# Tuning a nanobody against Drosophila primo-2

A tryptophan, the largest side chain a protein can offer, sits in a loop of our target, low molecular weight phosphotyrosine protein phosphatase 2 (primo-2) from Drosophila melanogaster. All structures and binding effects here come from computer prediction, with nothing measured at the bench.

Target: MGKRSQKSSVLMVCVGNLCRSPIAEAVMRDLVARAGLQGEWHVESAGIEDWHSGHQPDERALNVLARHNIEYNGKARVLAPEDFLEFDYIFAMDLSNLAALRRMAPKGTTAKLLILGNFGLKPDERIIEDPYYDIGEASFEEIYRQCSIACRNFLKQARLKQIM

Starting nanobody (VHH): EVQLVESGGGLVQPGGSLTLSCAASGSTFSIYALAWYRQAPGKKRELVAGITSGGRTRYMDSVKGRFTISRDNAKNSVYLQMNSLRAEDTAVYYCAAHTWSEPYGRLDYWGQGTLVTVSS

The two are predicted to dock like this:
Amino acid sequence: MGKRSQKSSVLMVCVGNLCRSPIAEAVMRDLVARAGLQGEWHVESAGIEDWHSGHQPDERALNVLARHNIEYNGKARVLAPEDFLEFDYIFAMDLSNLAALRRMAPKGTTAKLLILGNFGLKPDERIIEDPYYDIGEASFEEIYRQCSIACRNFLKQARLKQIM
Amino acid sequence: EVQLVESGGGLVQPGGSLTLSCAASGSTFSIYALAWYRQAPGKKRELVAGITSGGRTRYMDSVKGRFTISRDNAKNSVYLQMNSLRAEDTAVYYCAAHTWSEPYGRLDYWGQGTLVTVSS
């Protein structure tokens, strides 16, 4: 699929597209909608590994989003080479994700490959940690908080044309 | 459904080694992500090491280089080799299996635990 005409496009990426990137996607999409910008922004998420393609997100991620009145109906998908040409921004959750994105990016990549947490989070909070093996929902709530801050700050900076 | 049984816990001196084993019944292990967790007195249960169905491993920082997780799908078993043990490794160790099921999402199965005591 080619780049969407006149829309800015964001792809949220983690390893499996079950825990972190669905939360980031849902939060960004909600912020865009609340600002009346859904005609200007396109948001998706994807995973580096394809082990969970077609699955709904971790129930803990869905529960956290529901508690914050955000509905999410997406399914996991694997990152494709076309994404690097079709999205303006591809966000990694942690440094391992970013390294993988850089290795996977084809020649001619036009997307900006960024760490989501670099937008507005304090230095010791900028890595959005993988919660897969954690017990309970506390780490998912923390991820929601991190994503909320980061997506809001990114959107503000992008609208002021301050993204490097 | 899978049932998990841990073994290999015991008393060991600091600097010593133990191998924990976890055997499964009722289901084939090959589709599961497997993990060892531990719970020390007064603390929350925490991940020690995980291994995906494809063999990718993950370790908590304090055990990296000392502990090794491995799996043997033919024997429906997961192992934790613990070397250079320290007093702070004292805990009940739990084997866990994680898989995905619609509509439930992630499903978790737990063993009953095996005690590891590191004491001089």
């Amino acid at each position: 699929m080619g780049k969407r005409s006149q829309k800015s496009s964001v792809l949220m990426v983690c390893v499996g597209n079950l825990c972190r990137s669905p939360i980031a996607e849902a939060v960004m999409r909600d912020l865009v909608a609340r600002a009346g910008l859904q005609g200007e922004w396109h948001v998706e998420s994807a995973g580096i590994e394809d082990w969970h393609s077609g699955h709904q997100p971790d129930e803990r991620a869905l529960n956290v989003l529901a508690r914050h009145n955000i509905e999410y109906n997406g399914k996991a998908r694997v990152l494709a080479p076309e994404d690097f040409l079709e999205f303006d921004y591809i966000f990694a959750m942690d440094l391992s994700n970013l390294a993988a994105l850089r290795r996977m990016a084809p020649k001619g990549t036009t997307a900006k490959l960024l760490i989501l947490g670099n937008f507005g989070l304090k230095p010791d909070e900028r890595i959005i940690e993988d919660p897969y093996y954690d017990i309970g929902e506390a780490s998912f709530e923390e991820i929601y908080r991190q994503c909320s801050i980061a997506c809001r700050n990114f959107l503000k900076q992008a609208r002021l044309k301050q993204i490097m | 459904e899978v049932q998990l049984v841990e073994s290999g816990g015991g008393l060991v001196q600091p600097g010593g080694s133990l191998t924990l084993s976890c055997a499964a019944s009722g289901s084939t292990f090959s589709i599961y992500a497997l993990a060892w967790y531990r719970q020390a007195p007064g603390k929350k249960r925490e991940l020690v090491a995980g291994i995906t169905s494809g063999g990718r491993t993950r370790y908590m920082d304090s055990v990296k280089g000392r502990f090794t997780i491995s799996r043997d799908n033919a024997k429906n078993s997961v192992y934790l080799q613990m070397n250079s043990l320290r007093a702070e490794d004292t805990a009940v160790y739990y084997c866990a299996a994680h898989t995905w099921s619609e509509p439930y999402g992630r499903l978790d199965y737990w063993g009953q635990g095996t005690l590891v005591t590191v004491s001089s």

Numbering runs sequentially along each chain, with no antibody scheme. Each trial makes swaps in the baseline, the best binder so far.

## The three CDRs

Trial 1 makes I31S+A33F in CDR1. The starting binder has no reliable pose, so none of its residues has assignable contacts. The predicted outcome is probably a loss of binding. The variant cannot be placed either, leaving the cause unclear.

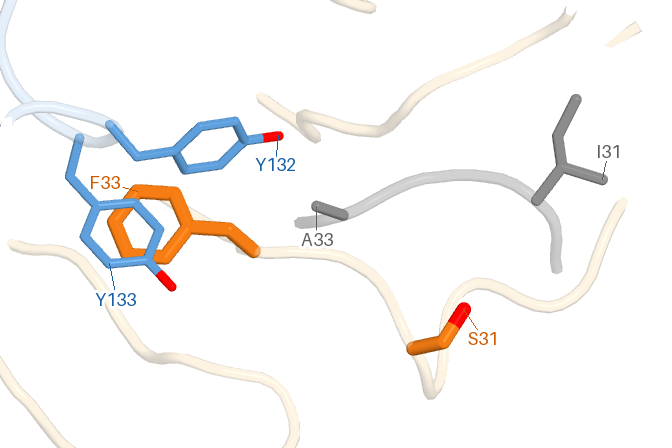
I31S+A33F with target Tyr132 and Tyr133, showing old side chains in gray, new ones in orange and target residues in blue. Dashes in these pictures mark polar contacts in a single prediction; a bond that most other predictions lack is treated as absent in the text.

Trial 2 combines R58V in CDR2 with H98Y+L107T in CDR3. Its predicted affinity comes out behind the baseline. With the pose still unsettled, no single swap can be blamed.

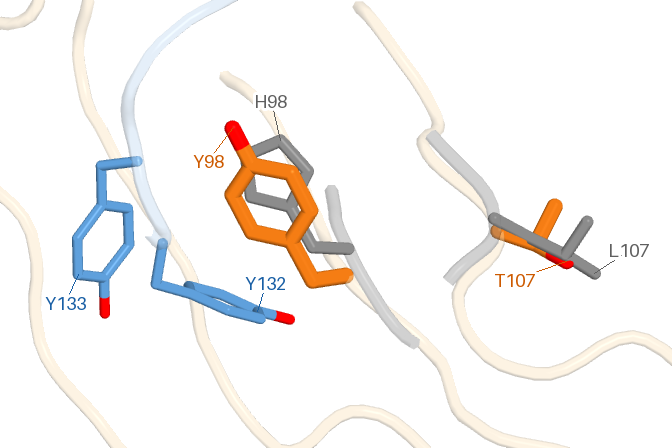
H98Y+L107T with target Tyr132 and Tyr133.

Trial 3, G105S, gives a CDR3 glycine a side chain. Per the model, it lowers affinity. The loop may need glycine's backbone freedom, though there is no dependable complex to check.

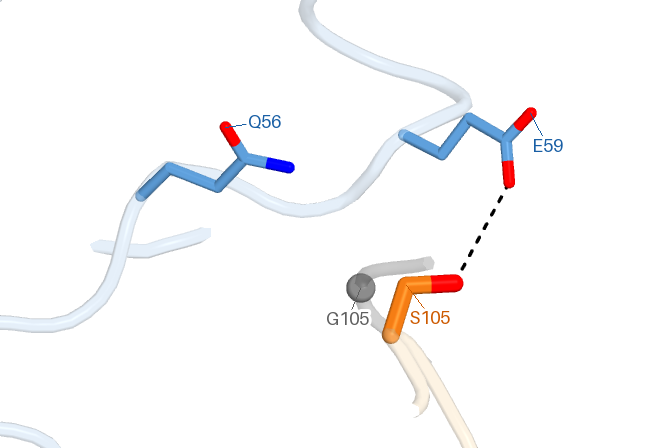
G105S with target Gln56 and Glu59.

Trial 4, I51M, trades a branched CDR2 hydrophobe for a flexible one. With this swap, computed binding stays flat and the placement remains uncertain. The starting design is still the baseline.

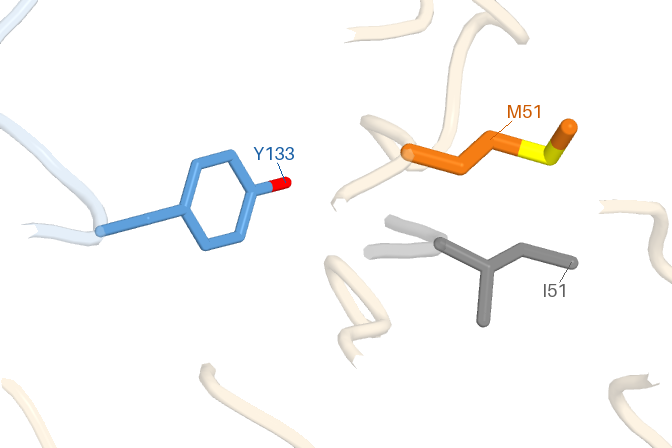
Binder swap I51M with target Tyr133.

Trial 5, S53H, replaces a small CDR2 hydroxyl with an aromatic ring. The predicted effect on binding is positive, and this becomes the baseline. A defined pose appears, with binder His53 against target Trp51. Plausibly the ring gives that broad indole a packing surface that serine cannot.

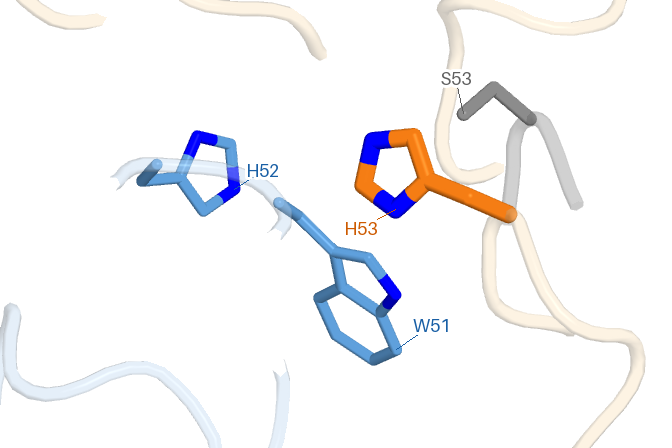
S53H with target Trp51 and His52.

## The CDR2 tip and CDR3

Trial 6 is G54W+H98Y. Binder Gly54 grazes target Trp51, while binder His98 rests against target Tyr132 and Tyr133. The pair is expected to leave binding as is. The pose changes, however: the new tryptophan meets target Lys7, Ser9, His42, Glu86 and Phe87, and the new tyrosine contacts target Glu82 and hydrogen-bonds to Glu86. Similar outcomes can hide quite different interfaces. Neither swap is kept.

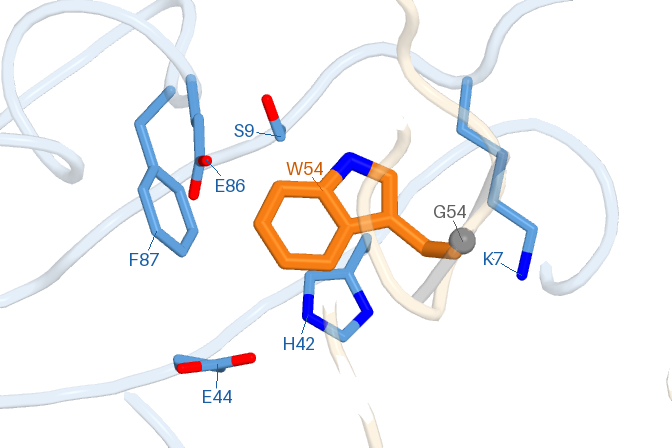
G54W with target Lys7, His42, Glu86 and Phe87, the old binder overlaid on the new pose.

Trial 7 is H53Y+A97T+Y104S. In the binder, His53 lies against target Trp51, Ala97 has no steady partner, and Tyr104 brushes target Glu59. The modelled outcome is a large loss of binding. The defined pose disappears, so contacts cannot identify the culprit.

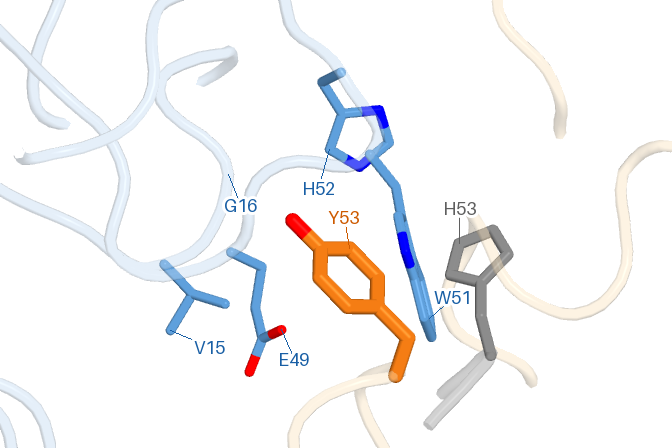
H53Y with target Val15, Glu49, Trp51 and His52.

Trial 8 makes Y104S alone, removing the ring that brushes target Glu59. Predicted affinity comes out even, and the baseline stands. Ser104 has no lasting contact. Elsewhere, binder Arg56 reaches target Trp51, and binder Arg58 gains a salt bridge to target Asp130 and packing against target Tyr133. Losing Tyr104 is therefore unlikely to explain trial 7 by itself.

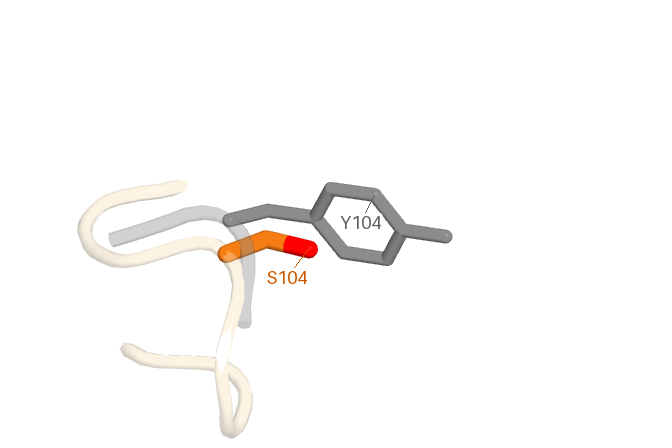
Y104S, with no target residue near enough to draw.

Trial 9, L107T, changes a CDR3 leucine that makes no steady target contact. Per the model, it does not appreciably alter affinity, so it is set aside. Threonine is equally unengaged, which may explain the tolerance, although binder Ala33 gains packing against target Tyr133 and binder Thr52 gains a backbone hydrogen bond to it.

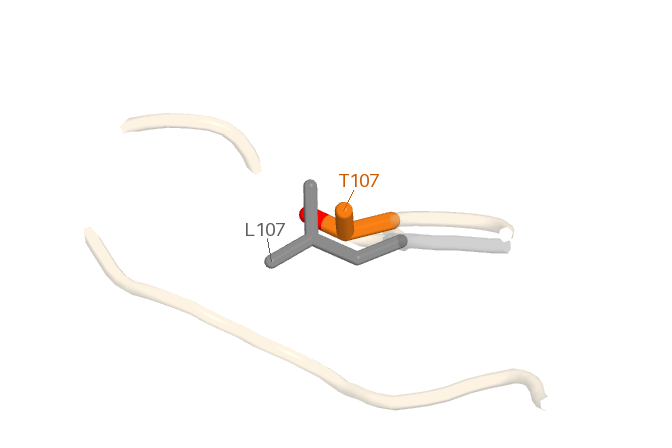
L107T, with no target residue in drawing range.

## Around target Glu49 and Trp51

Trial 10 is S30R+H53Y+R56Y. Binder Ser30 in CDR1 has no regular partner, His53 sits against target Trp51, and Arg56 forms a salt bridge with target Glu49. With these swaps, predicted binding goes up sharply, giving a new baseline.

Binder Arg30 and Tyr53 both press against target Trp51, while Tyr56 covers target Val15, Ile48 and Glu49. Binder Tyr32 now hydrogen-bonds to target Glu49 and contacts target Trp51 and His52, and binder Trp100 leaves target Leu18 and Asp58. Fuller packing around the target's indole is a reasonable explanation, but this trial cannot divide the credit.

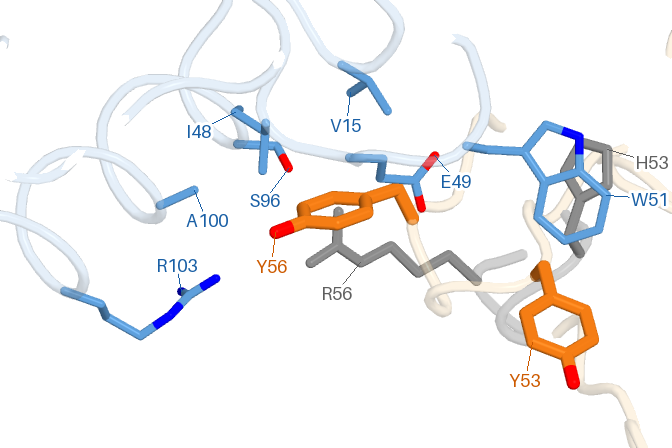
H53Y+R56Y with target Val15, Ile48, Glu49 and Trp51.

Trial 11 is R30S+Y56R+L107T. It replaces the arginine on target Trp51, the tyrosine on target Val15, Ile48 and Glu49, and the unengaged leucine. The combination is expected to improve binding, and all three swaps carry forward.

Binder Ser30 only skims target Trp51, and Arg56 regains its salt bridge with target Glu49. Binder Trp100 picks up target Trp51, and framework Trp110 meets target Ile135. Binder Thr52 loses a hydrogen bond to target Glu49, but binder Asp61 is no longer near the like charge of target Glu129. Better electrostatics and packing may both contribute.

This design differs from the trial 9 variant only by tyrosine in place of His53, which argues that Tyr53 is a real gain. By inference, A97T, alone or in combination, becomes the main suspect in trial 7.

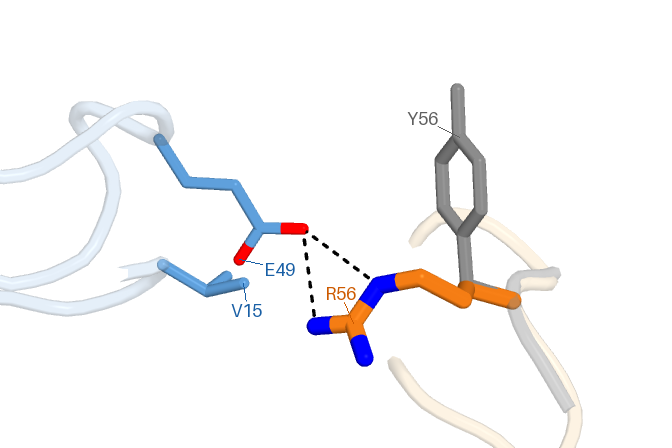
Y56R with target Val15 and Glu49, the old binder overlaid on the new pose.

## CDR3 and its neighboring loops

Trial 12 is T99E+Y104S in CDR3. Binder Thr99 has no steady contact, and Tyr104 now grazes target Gln56. The predicted effect is probably negative, so the baseline holds. Glu99 finds no partner, and Ser104 skims target Gln56 and Glu59. Binder Trp100 shifts from target Trp51 to Leu18, His52 and Asp58, perhaps a poorer arrangement of the loop.

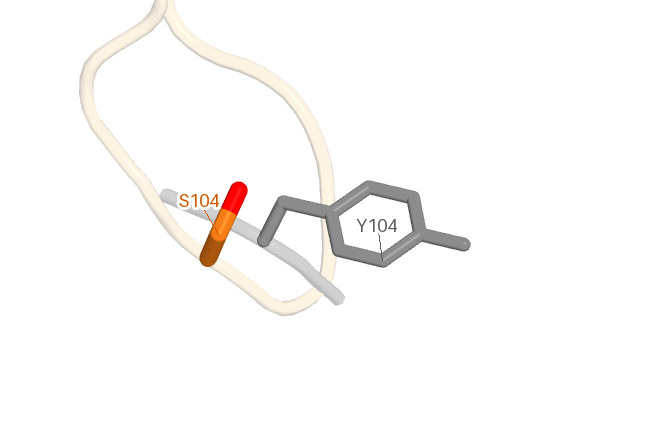
Y104S, without any target residue close enough to show.

Trial 13 is S30R+R56K+Y104S. Beforehand, binder Ser30 brushes target Trp51, Arg56 pairs with target Glu49, and Tyr104 grazes target Gln56. The computed outcome is no real change in binding, and nothing is kept.

Binder Lys56 lacks the salt bridge and just reaches target Ser96, while Ser104 skims target Gln56 and Glu59. Binder Tyr32 loses target His52, and binder Trp100 trades target Trp51 for Leu18 and Pro57. Binder Arg30 settles against target Trp51, possibly compensating. The salt bridge seems dispensable in this setting.

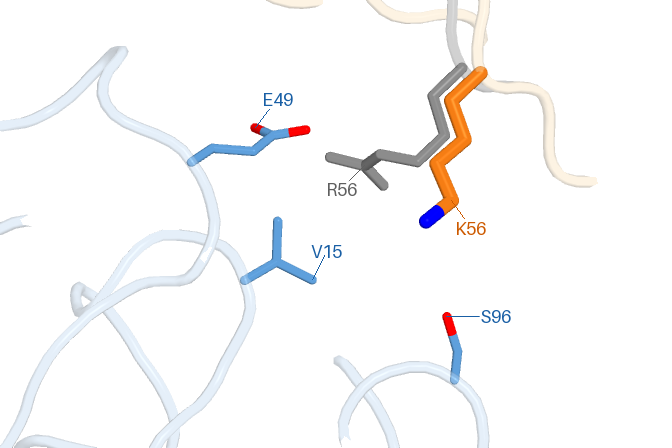
R56K with target Val15, Glu49 and Ser96.

Trial 14, F29S+Y104S, removes rings from CDR1 and CDR3 that lightly touch target Trp51 and Gln56, respectively. Predicted affinity comes out behind the baseline. Binder Ser29 still grazes target Trp51, and Ser104 has no steady partner. Binder Trp100 gains target Leu18, His52 and a hydrogen bond to His55, but binder Ile51 loses its backbone hydrogen bond to target Tyr133. Since Y104S alone is neutral on an earlier baseline, I suspect Phe29 supports CDR1 from within.

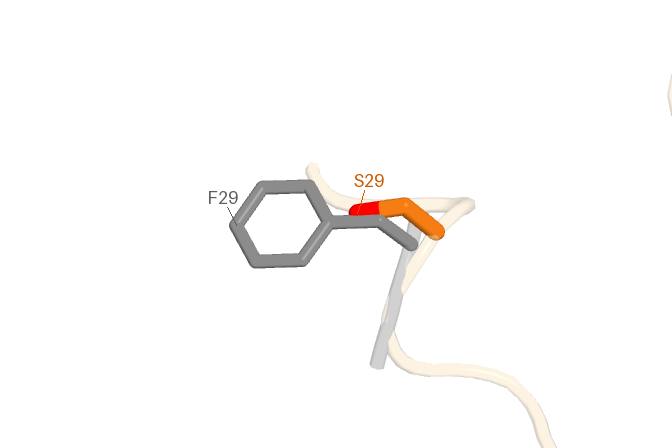
F29S, with no target residue near enough to appear.

## The whole interface

The best design comes from trial 11. It differs from the start only by S53Y+L107T, yet is predicted to bind far better, with a well-defined interface.

Final nanobody: EVQLVESGGGLVQPGGSLTLSCAASGSTFSIYALAWYRQAPGKKRELVAGITYGGRTRYMDSVKGRFTISRDNAKNSVYLQMNSLRAEDTAVYYCAAHTWSEPYGRTDYWGQGTLVTVSS

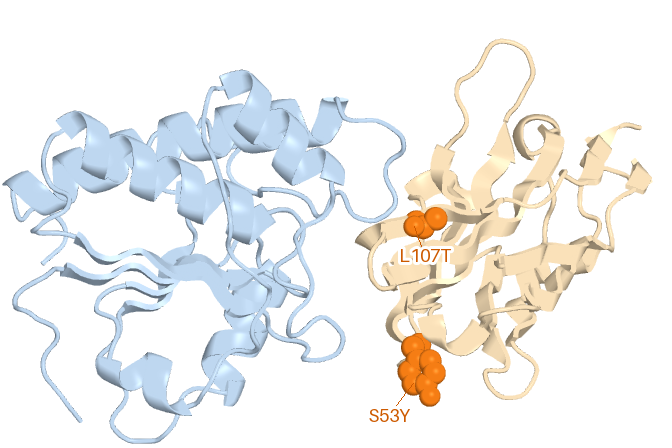
The final complex, with the target pale blue, the binder pale orange and side chains changed from the start as orange spheres.

The predictions favor aromatic packing around target Trp51. That means a ring at binder position 53, preferably tyrosine, although Tyr53 is not among the final model's steady contacts and may act partly through its neighbors. Binder Tyr32 and Trp100 meet the indole directly, while Tyr32 and Arg56 give target Glu49 a hydrogen bond donor and a positive charge.

Target Tyr132 and Tyr133 form the other anchor. Binder Ala33, Ala35, Tyr37, Leu47, Arg58 and His98 surround the latter with small, hydrophobic or flat groups, and binder Ile51 adds a backbone hydrogen bond. Binder arginines at 58 and 106 pair with target Asp130 and Asp58, respectively, though Arg106 also lies near target Arg60. Framework Tyr37, Arg45 and Trp110 cover target Ile135.

Binder positions 104 and 107 tolerate small polar residues. The predictions argue against serine at 105 and, less directly because these swaps come in groups, against F29S, A97T, T99E, bulk at 33 or losing Arg58.